# Side-chain changes in a minibinder against an LPS-assembly lipoprotein

The target was the LPS-assembly lipoprotein of Candidatus Puniceispirillum sp.

Target sequence: MLASCSGVSIGALDSRVEADISSVAVIDTGGRAGQLYNRELRRALYVKGEASPAYDLTSTISVSSSSTLSVRGVTSTFKKMTMTAVFTLKKQDDGEVLLSDRVTADATLGTVSSLFGQDQSEAHARDRMAKLLAQRIVQQLQLYFLKNLDA

Starting binder sequence: SESLSEKMLRALIIEHLKIKIKETKRRIKDVREELEEFDRRAEEEDLDPEDAREDRYERDEYVDEDANLLYQLSLYRKALREQEQ

Predicted starting complex, target first:
């Protein structure tokens, strides 16, 4: 008797989850932050190519920032940036909501004296946060599909 | 109550989660060893500015991977607790 005769294996679970992931269609989020996020999300979802879609993934992206002062009469300014994605996974055929959740990523920037240097630091932070959010959403989808195999 | 086929599927999902957790922990250890090597190089080697910048860029990729592995670990641990209840 061969071990592969069991019918279900860890490798088979991974393959089925990958197939489901490849069937997720990204519904584009508008705006500059949305464009970065959409690109990174597609890159994370479609490592082995996009299959015929069966699910829609919609998102709302927000970016915020705040300043933090340092201690005891010495002023030092740090900027904290936060990017949040609220997402929903739906079946294409009937619109059933399968999963809805929120993911957040943060970045802290030090003080920069030039507008050009500040703009570049913020752009880099947004790129990194978009990548982190995209990866975290894919991880949530992978877990969802694992828990809902042929249920 | 839970049928026999549902119990077998749940057991397989639990096994899968445990394997993923072990793999994730192993990868975190490897990533942190790489980060330690970058820190050693920055402290002990006299890198010129271009090499130091390239090292910092590469190091950032491991920092990001560590953050996402920790997130993945938290998700799988939560799911495992829920399945075993």
């Amino acid at each position: 008797m061969l071990a592969s005769c069991s019918g279900v294996s860890i490798g088979a679970l991974d393959s089925r989850v990958e197939a489901d992931i490849s069937s997720v269609a990204v519904i584009d989020t508008g705006g500059r932050a949305g464009q970065l996020y959409n690109r990174e999300l597609r890159r994370a979802l479609y490592v082995k190519g996009e299959a015929s879609p069966a699910y829609d993934l919609t998102s709302t992206i927000s970016v915020s920032s705040s300043s933090t002062l340092s201690v005891r009469g010495v002023t030092s300014t740090f900027k904290k940036m936060t990017m949040t994605a609220v997402f929903t996974l739906k079946k294409q055929d009937d619109g059933e909501v399968l999963l809805s959740d929120r993911v957040t990523a943060d970045a802290t920037l030090g003080t920069v004296s030039s507008l050009f240097g500040q703009d570049q630091s913020e752009a880099h932070a947004r790129d990194r946060m978009a990548k982190l959010l995209a990866q975290r959403i894919v991880q949530q989808l992978q877990l969802y599909f694992l828990k809902n195999l042929d249920a | 109550s839970e049928s026999l086929s549902e119990k077998m599927l749940r057991a397989l999902i639990i096994e899968h989660l445990k394997i993923k957790i072990k793999e994730t922990k192993r990868r975190i250890k490897d990533v942190r060893e790489e980060l330690e090597e970058f820190d050693r190089r920055a402290e002990e080697e006299d890198l010129d500015p271009e090499d130091a910048r390239e090292d910092r860029y590469e190091r950032d990729e491991y920092v990001d991977e560590d953050a996402n592995l920790l997130y993945q670990l938290s998700l799988y641990r939560k799911a495992l607790r829920e399945q075993e209840q």

All structures and effects on binding described here were computed, and none was measured.

## Aromatic positions and the flanks of both helices

In the first step, Y57F in the binder's second helix was predicted to be neutral. The tyrosine had no steady partner, whereas phenylalanine rested against target H124. That contact brought no evident advantage, and the starting design remained the template, the best design so far and the basis for the next change.

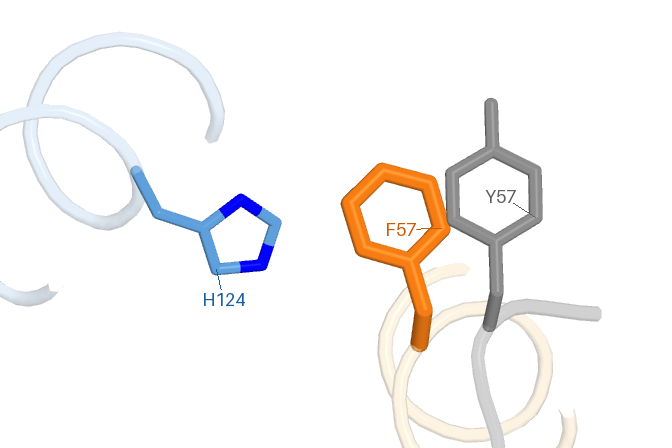
Y57F beside target H124, with the old side chain in gray, the new one in orange and target residues in blue. The close-ups each come from a single predicted structure, whose polar contacts are dashed; the text counts only contacts that most of the models share.

The second step combined L9I and L12N in the first helix with D60W in the second, and predicted binding was weaker. Binder position 9 made no steady contact with either side chain. L12 had packed against target V8 and L13, but the polar asparagine only grazed target S6 and L13. Tryptophan at position 60 kept the contact with target R128 and reached H124, while removing a negative charge beside the arginine. Lost packing or lost charge might have been responsible, but the changes were not separated, and all were discarded.

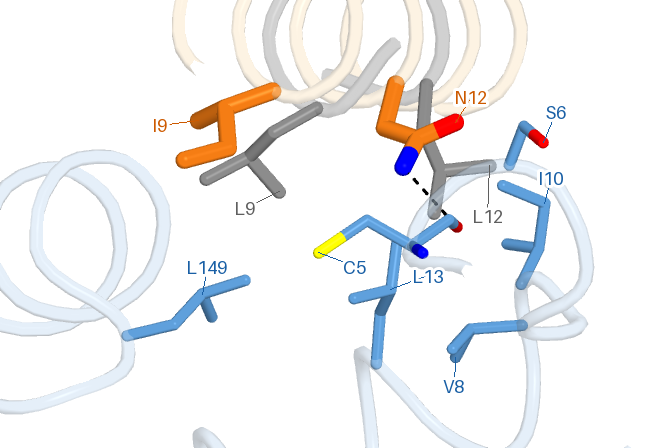
L12N and L9I near target C5, S6, V8, I10, L13 and L149.

Y71F, in the second helix, was predicted to diminish binding and was also rejected. Both rings lay against target R136 and Q140, but only tyrosine donated or accepted a hydrogen bond with Q140. Since the two side chains differ only by a hydroxyl, that bond was the likely source of the difference.

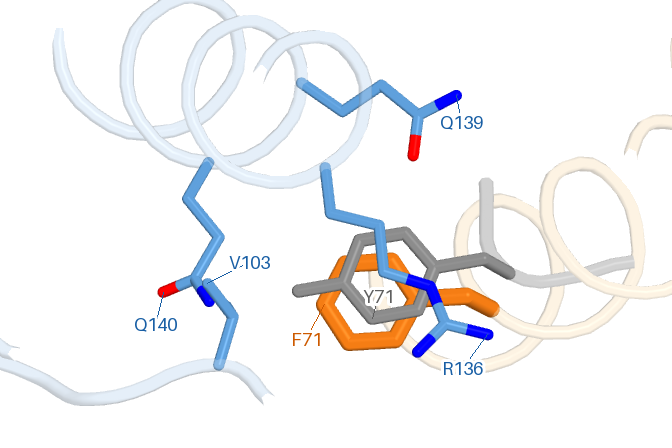
Y71F among target V103, R136, Q139 and Q140.

## The target's C-terminal end and its central helix

Predicted binding was stronger with I13K in the first helix, and this variant became the template. Isoleucine had made only glancing contact with target L146 and K147. Lysine packed against target L146 and L149 and hydrogen-bonded to the backbone of K147 and L149, while binder L9 settled against target A151. Lysine plausibly suited this spot because its long chain could cover leucines while its amine reached the carbonyls exposed where a helix ends.

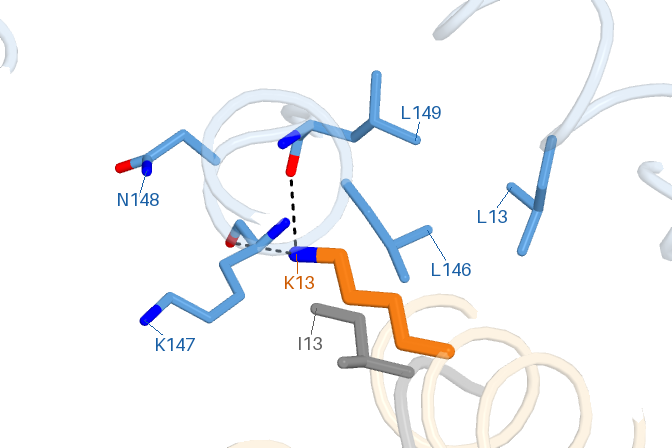
I13K near target L13, L146, K147, N148 and L149.

On the new template, Y57F was again predicted to be neutral and was not retained. Here both tyrosine and phenylalanine leaned on target H124, suggesting that the hydroxyl mattered little. A new contact between binder M8 and target C5 brought no evident benefit.

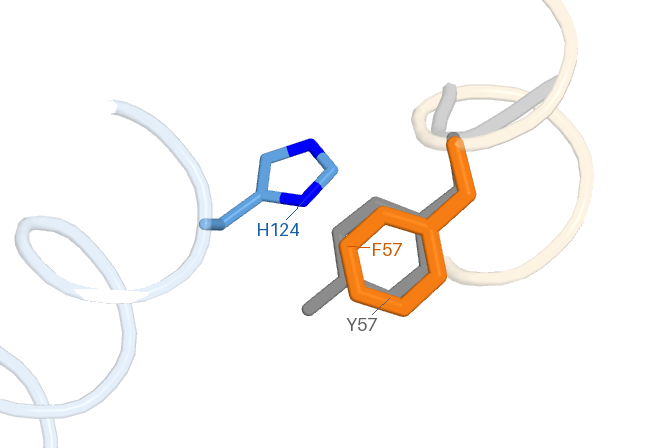
Y57F next to target H124.

L75D, in the second helix, was predicted to diminish binding severely, so leucine stayed. It had packed against target Q139 and Q140, and with aspartate the binder could no longer be placed reliably on the target. No new contacts could therefore be read, but a short, charged side chain would probably be costly to bury where leucine had fitted.

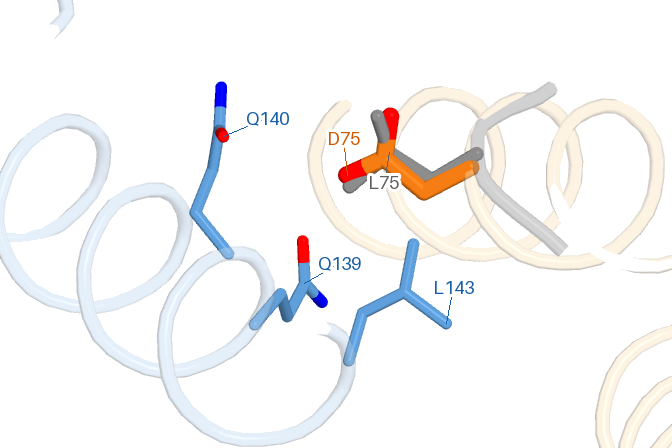
L75D, with the variant overlaid on the earlier design's pose, near target Q139, Q140 and L143.

The next step, D64S in the same helix, left predicted binding about the same, and the template was kept. Aspartate had formed a salt bridge with target R128 and packed against L132, whereas serine scarcely reached either. Elsewhere, binder M8 met target C5 and binder H16 lost contact with target L146. The salt bridge seemed dispensable here, perhaps because exposed ion pairs compete with water.

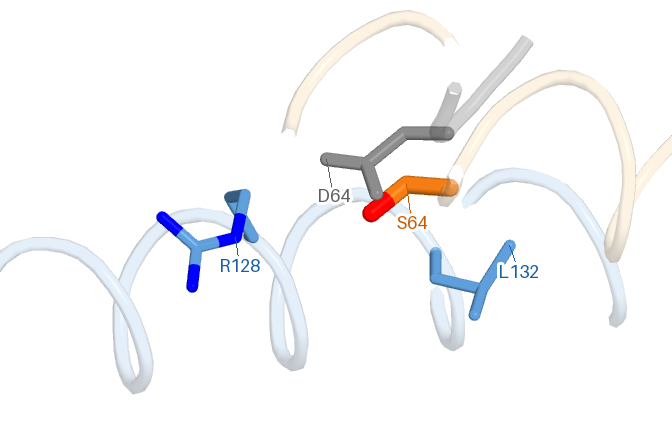
D64S beside target R128 and L132.

## The first helix and the target's terminal segments

K13L was predicted to be neutral, and lysine remained in the template. Leucine packed against target L146 and K147 but could not make lysine's hydrogen bonds. Binder L9 and L17 lost their contacts with target A151 and L146, respectively, while binder N68 gained a hydrogen bond to target Q135. This result qualified the earlier reading of position 13: lysine and leucine might both work by packing against L146 more fully than the β-branched isoleucine, with the hydrogen bonds being optional.

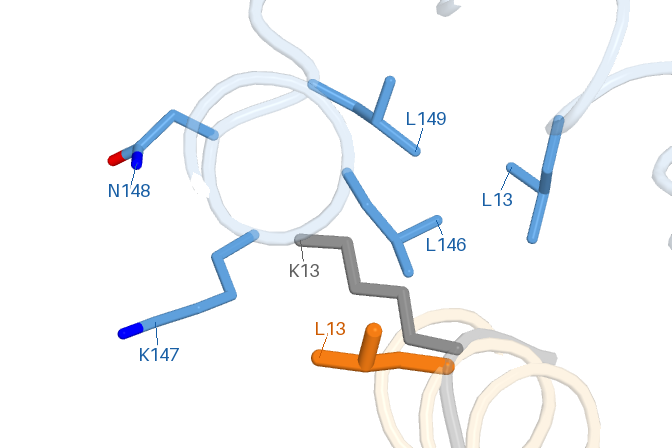
Binder K13L near target L13, L146, K147, N148 and L149.

Together, E6L and H16V in the first helix and Y57S in the second had no appreciable effect on predicted binding, and none was kept. Binder position 6 only brushed target A151 before and after. Valine preserved histidine's packing against target I10, L13 and L146 but gave up its hydrogen bond to D14. Serine lost the contact with target H124, and binder E15 drew away from target I10. Unless opposing effects cancelled, neither the hydrogen bond nor the aromatic ring was essential.

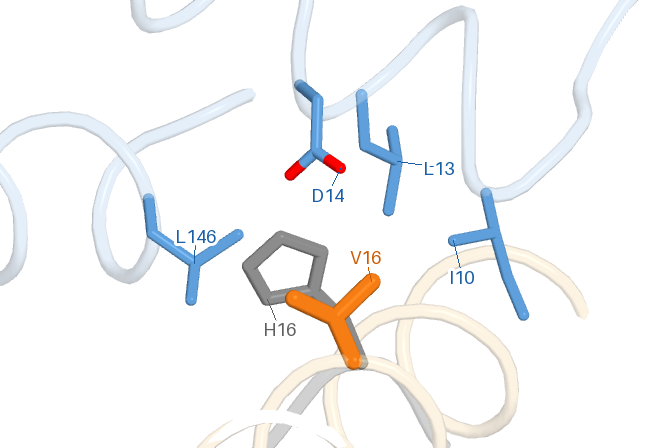
H16V against target I10, L13, D14 and L146.

E6D alone was likewise predicted to be neutral and was set aside. Both acidic side chains lay at the very edge of target A151, so there was apparently little interaction for the shortening to disturb.

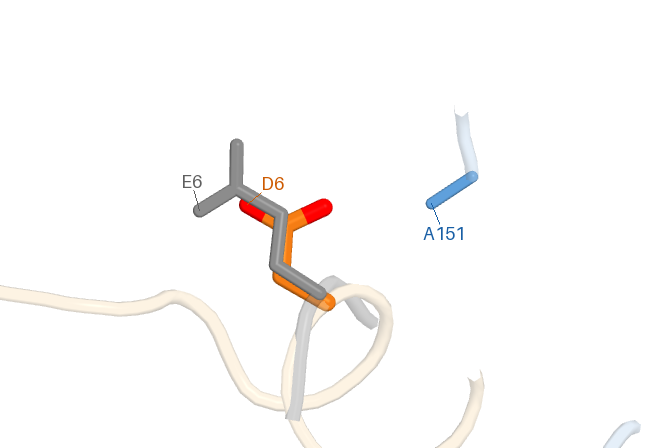
E6D near target A151.

## The second helix and the edges of the interface

A79L, toward the end of the second helix, was predicted to boost binding and was carried forward. Alanine had touched only target L143, whereas leucine extended to L146 and K147. Binder L75 also gained contact with target L143, and binder K13 added a hydrogen bond to the backbone of target L146, although binder K13, E15 and D64 each lost some packing. The larger nonpolar side chain probably covered a hydrophobic patch that alanine had left partly open.

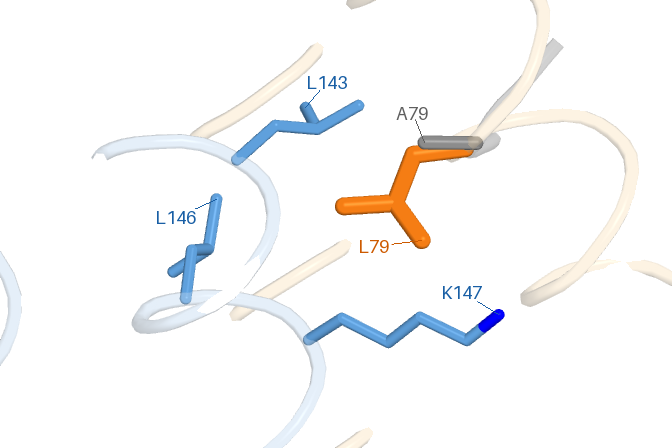
A79L against target L143, L146 and K147.

The combination of L12A in the first helix with A67S and Q72N in the second was predicted to be beneficial, giving a new template. Alanine kept leucine's contact with target V8 but gave up I10 and L13. Serine hydrogen-bonded to target R136, which the alanine at position 67 had hardly reached. Asparagine still packed against target Q139 but lost glutamine's hydrogen bond to it, and binder Y76 now both packed against and hydrogen-bonded to Q139. Binder D64 regained target L132, while binder K20 lost its salt bridge to target D14 and binder L79 lost contact with target L146. The new polar contacts might have outweighed these losses, but no single change could be credited.

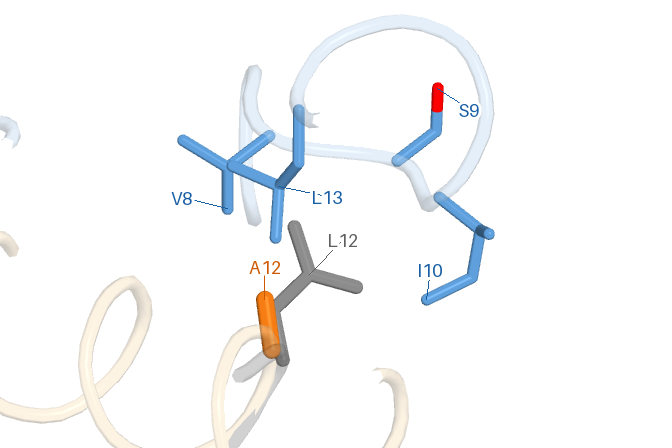
L12A near target V8, S9, I10 and L13.

With Y57F on this template, predicted binding was essentially unchanged, and tyrosine stayed. Either ring rested on target H124, consistent with a position indifferent to the hydroxyl.

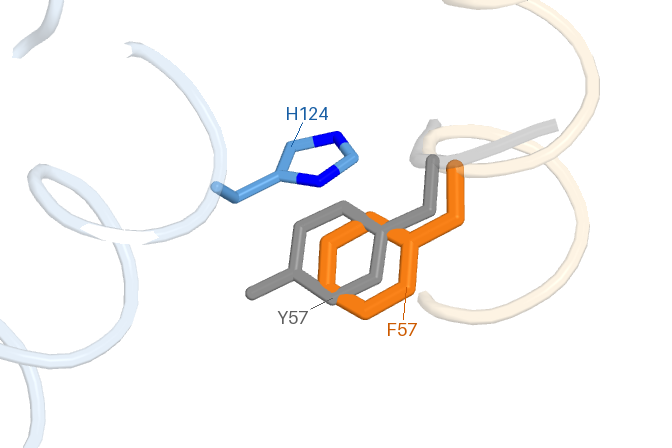
Y57F alongside target H124.

## Charged contacts and the target's N-terminal loop

Predicted binding was far weaker after D60W, D64Y and L79K, all in the second helix, and the variant was dropped. The aromatic side chains still packed against target R128, but both aspartates' salt bridges to it disappeared, as did the hydrogen bond from binder D60 to target H124. Lysine at position 79 kept contact with target L143 but brought a positive charge close to target K147. Binder H16 also traded packing against target L146 for a hydrogen bond to D14. Stripping both acids from the arginine, crowding it with rings and creating charge repulsion could each have contributed.

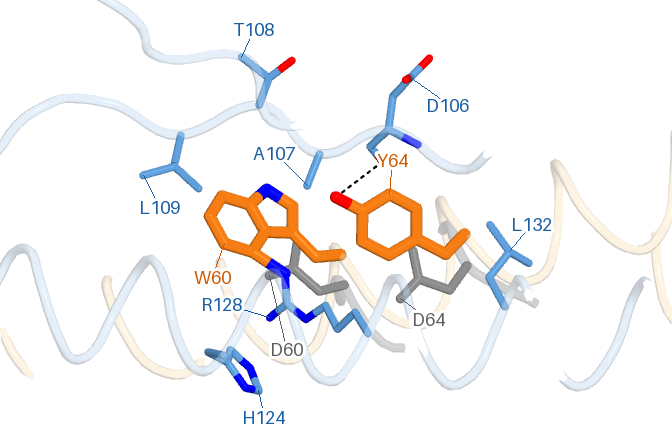
D64Y and D60W near target H124, R128 and L132 and the segment from D106 to L109.

M8A, in the first helix, was predicted to be neutral and was not adopted. Methionine had packed against target C5 and S6, and alanine retained only S6. Contact with this terminal loop, which may be flexible, appeared to count for little.

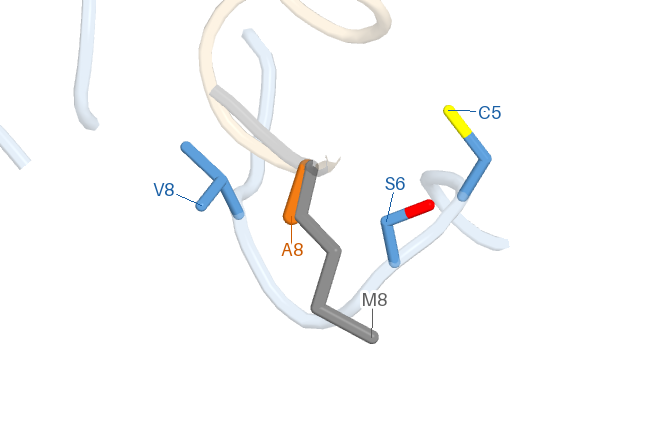
M8A beside target C5, S6 and V8.

A step joining K20R in the first helix with D64N and Y71H in the second was predicted to be strongly deleterious, and the template stood. Arginine formed a salt bridge with target D14, which lysine had only skimmed. Asparagine kept target L132 but lost both packing and the salt bridge with R128, and binder D60 lost its hydrogen bond to target H124. Histidine stayed against target R136 without bonding to Q140. Because Y71F alone had been unfavorable and D64S tolerated, position 71 was a reasonable suspect, although this step did not isolate it.

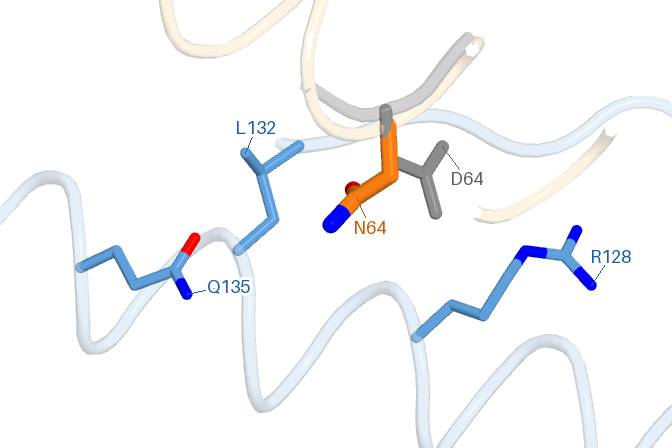
D64N near target R128, L132 and Q135.

## What the predictions favored

The best design carried L12A, I13K, A67S, Q72N and A79L. Its predicted binding was far stronger than that of the starting design, and its interface was modelled with confidence.

Final binder sequence: SESLSEKMLRAAKIEHLKIKIKETKRRIKDVREELEEFDRRAEEEDLDPEDAREDRYERDEYVDEDSNLLYNLSLYRKLLREQEQ

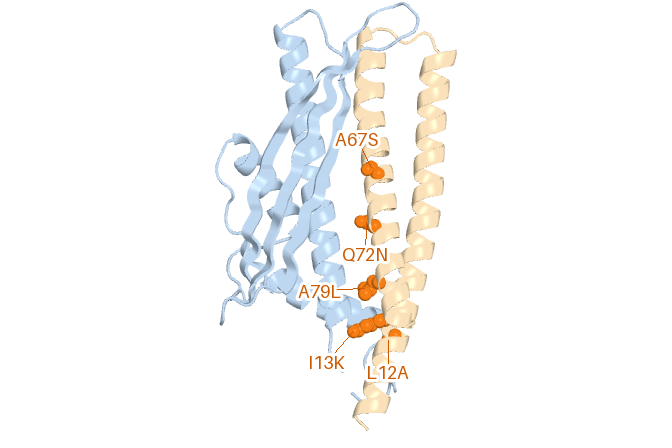
The final complex, with the target in pale blue, the binder in pale orange and side chains that differ from the start as orange spheres.

The predictions favored nonpolar cover of the target helix from Q140 to K147, supplied by leucines at binder positions 75 and 79. At binder position 13, lysine or leucine served better than isoleucine beside target L146. Binder position 71 preferred tyrosine, lying against target R136 with its hydroxyl bonded to Q140. Binder S67, N68, N72 and Y76 provided polar partners along target Q135, R136 and Q139, although their individual worth was untested.

Near target R128, the predictions supported keeping an acid: binder D64 could become serine while D60 remained, whereas both variants containing D60W fared worse, albeit alongside other changes. Binder positions 6, 8 and 57 tolerated the side chains tried. The clearest things to avoid were aspartate at position 75 and loss of the hydroxyl at position 71. Less certainly, the predictions also disfavored bulky rings in place of the aspartates facing target R128, and a positive charge at position 79 beside target K147.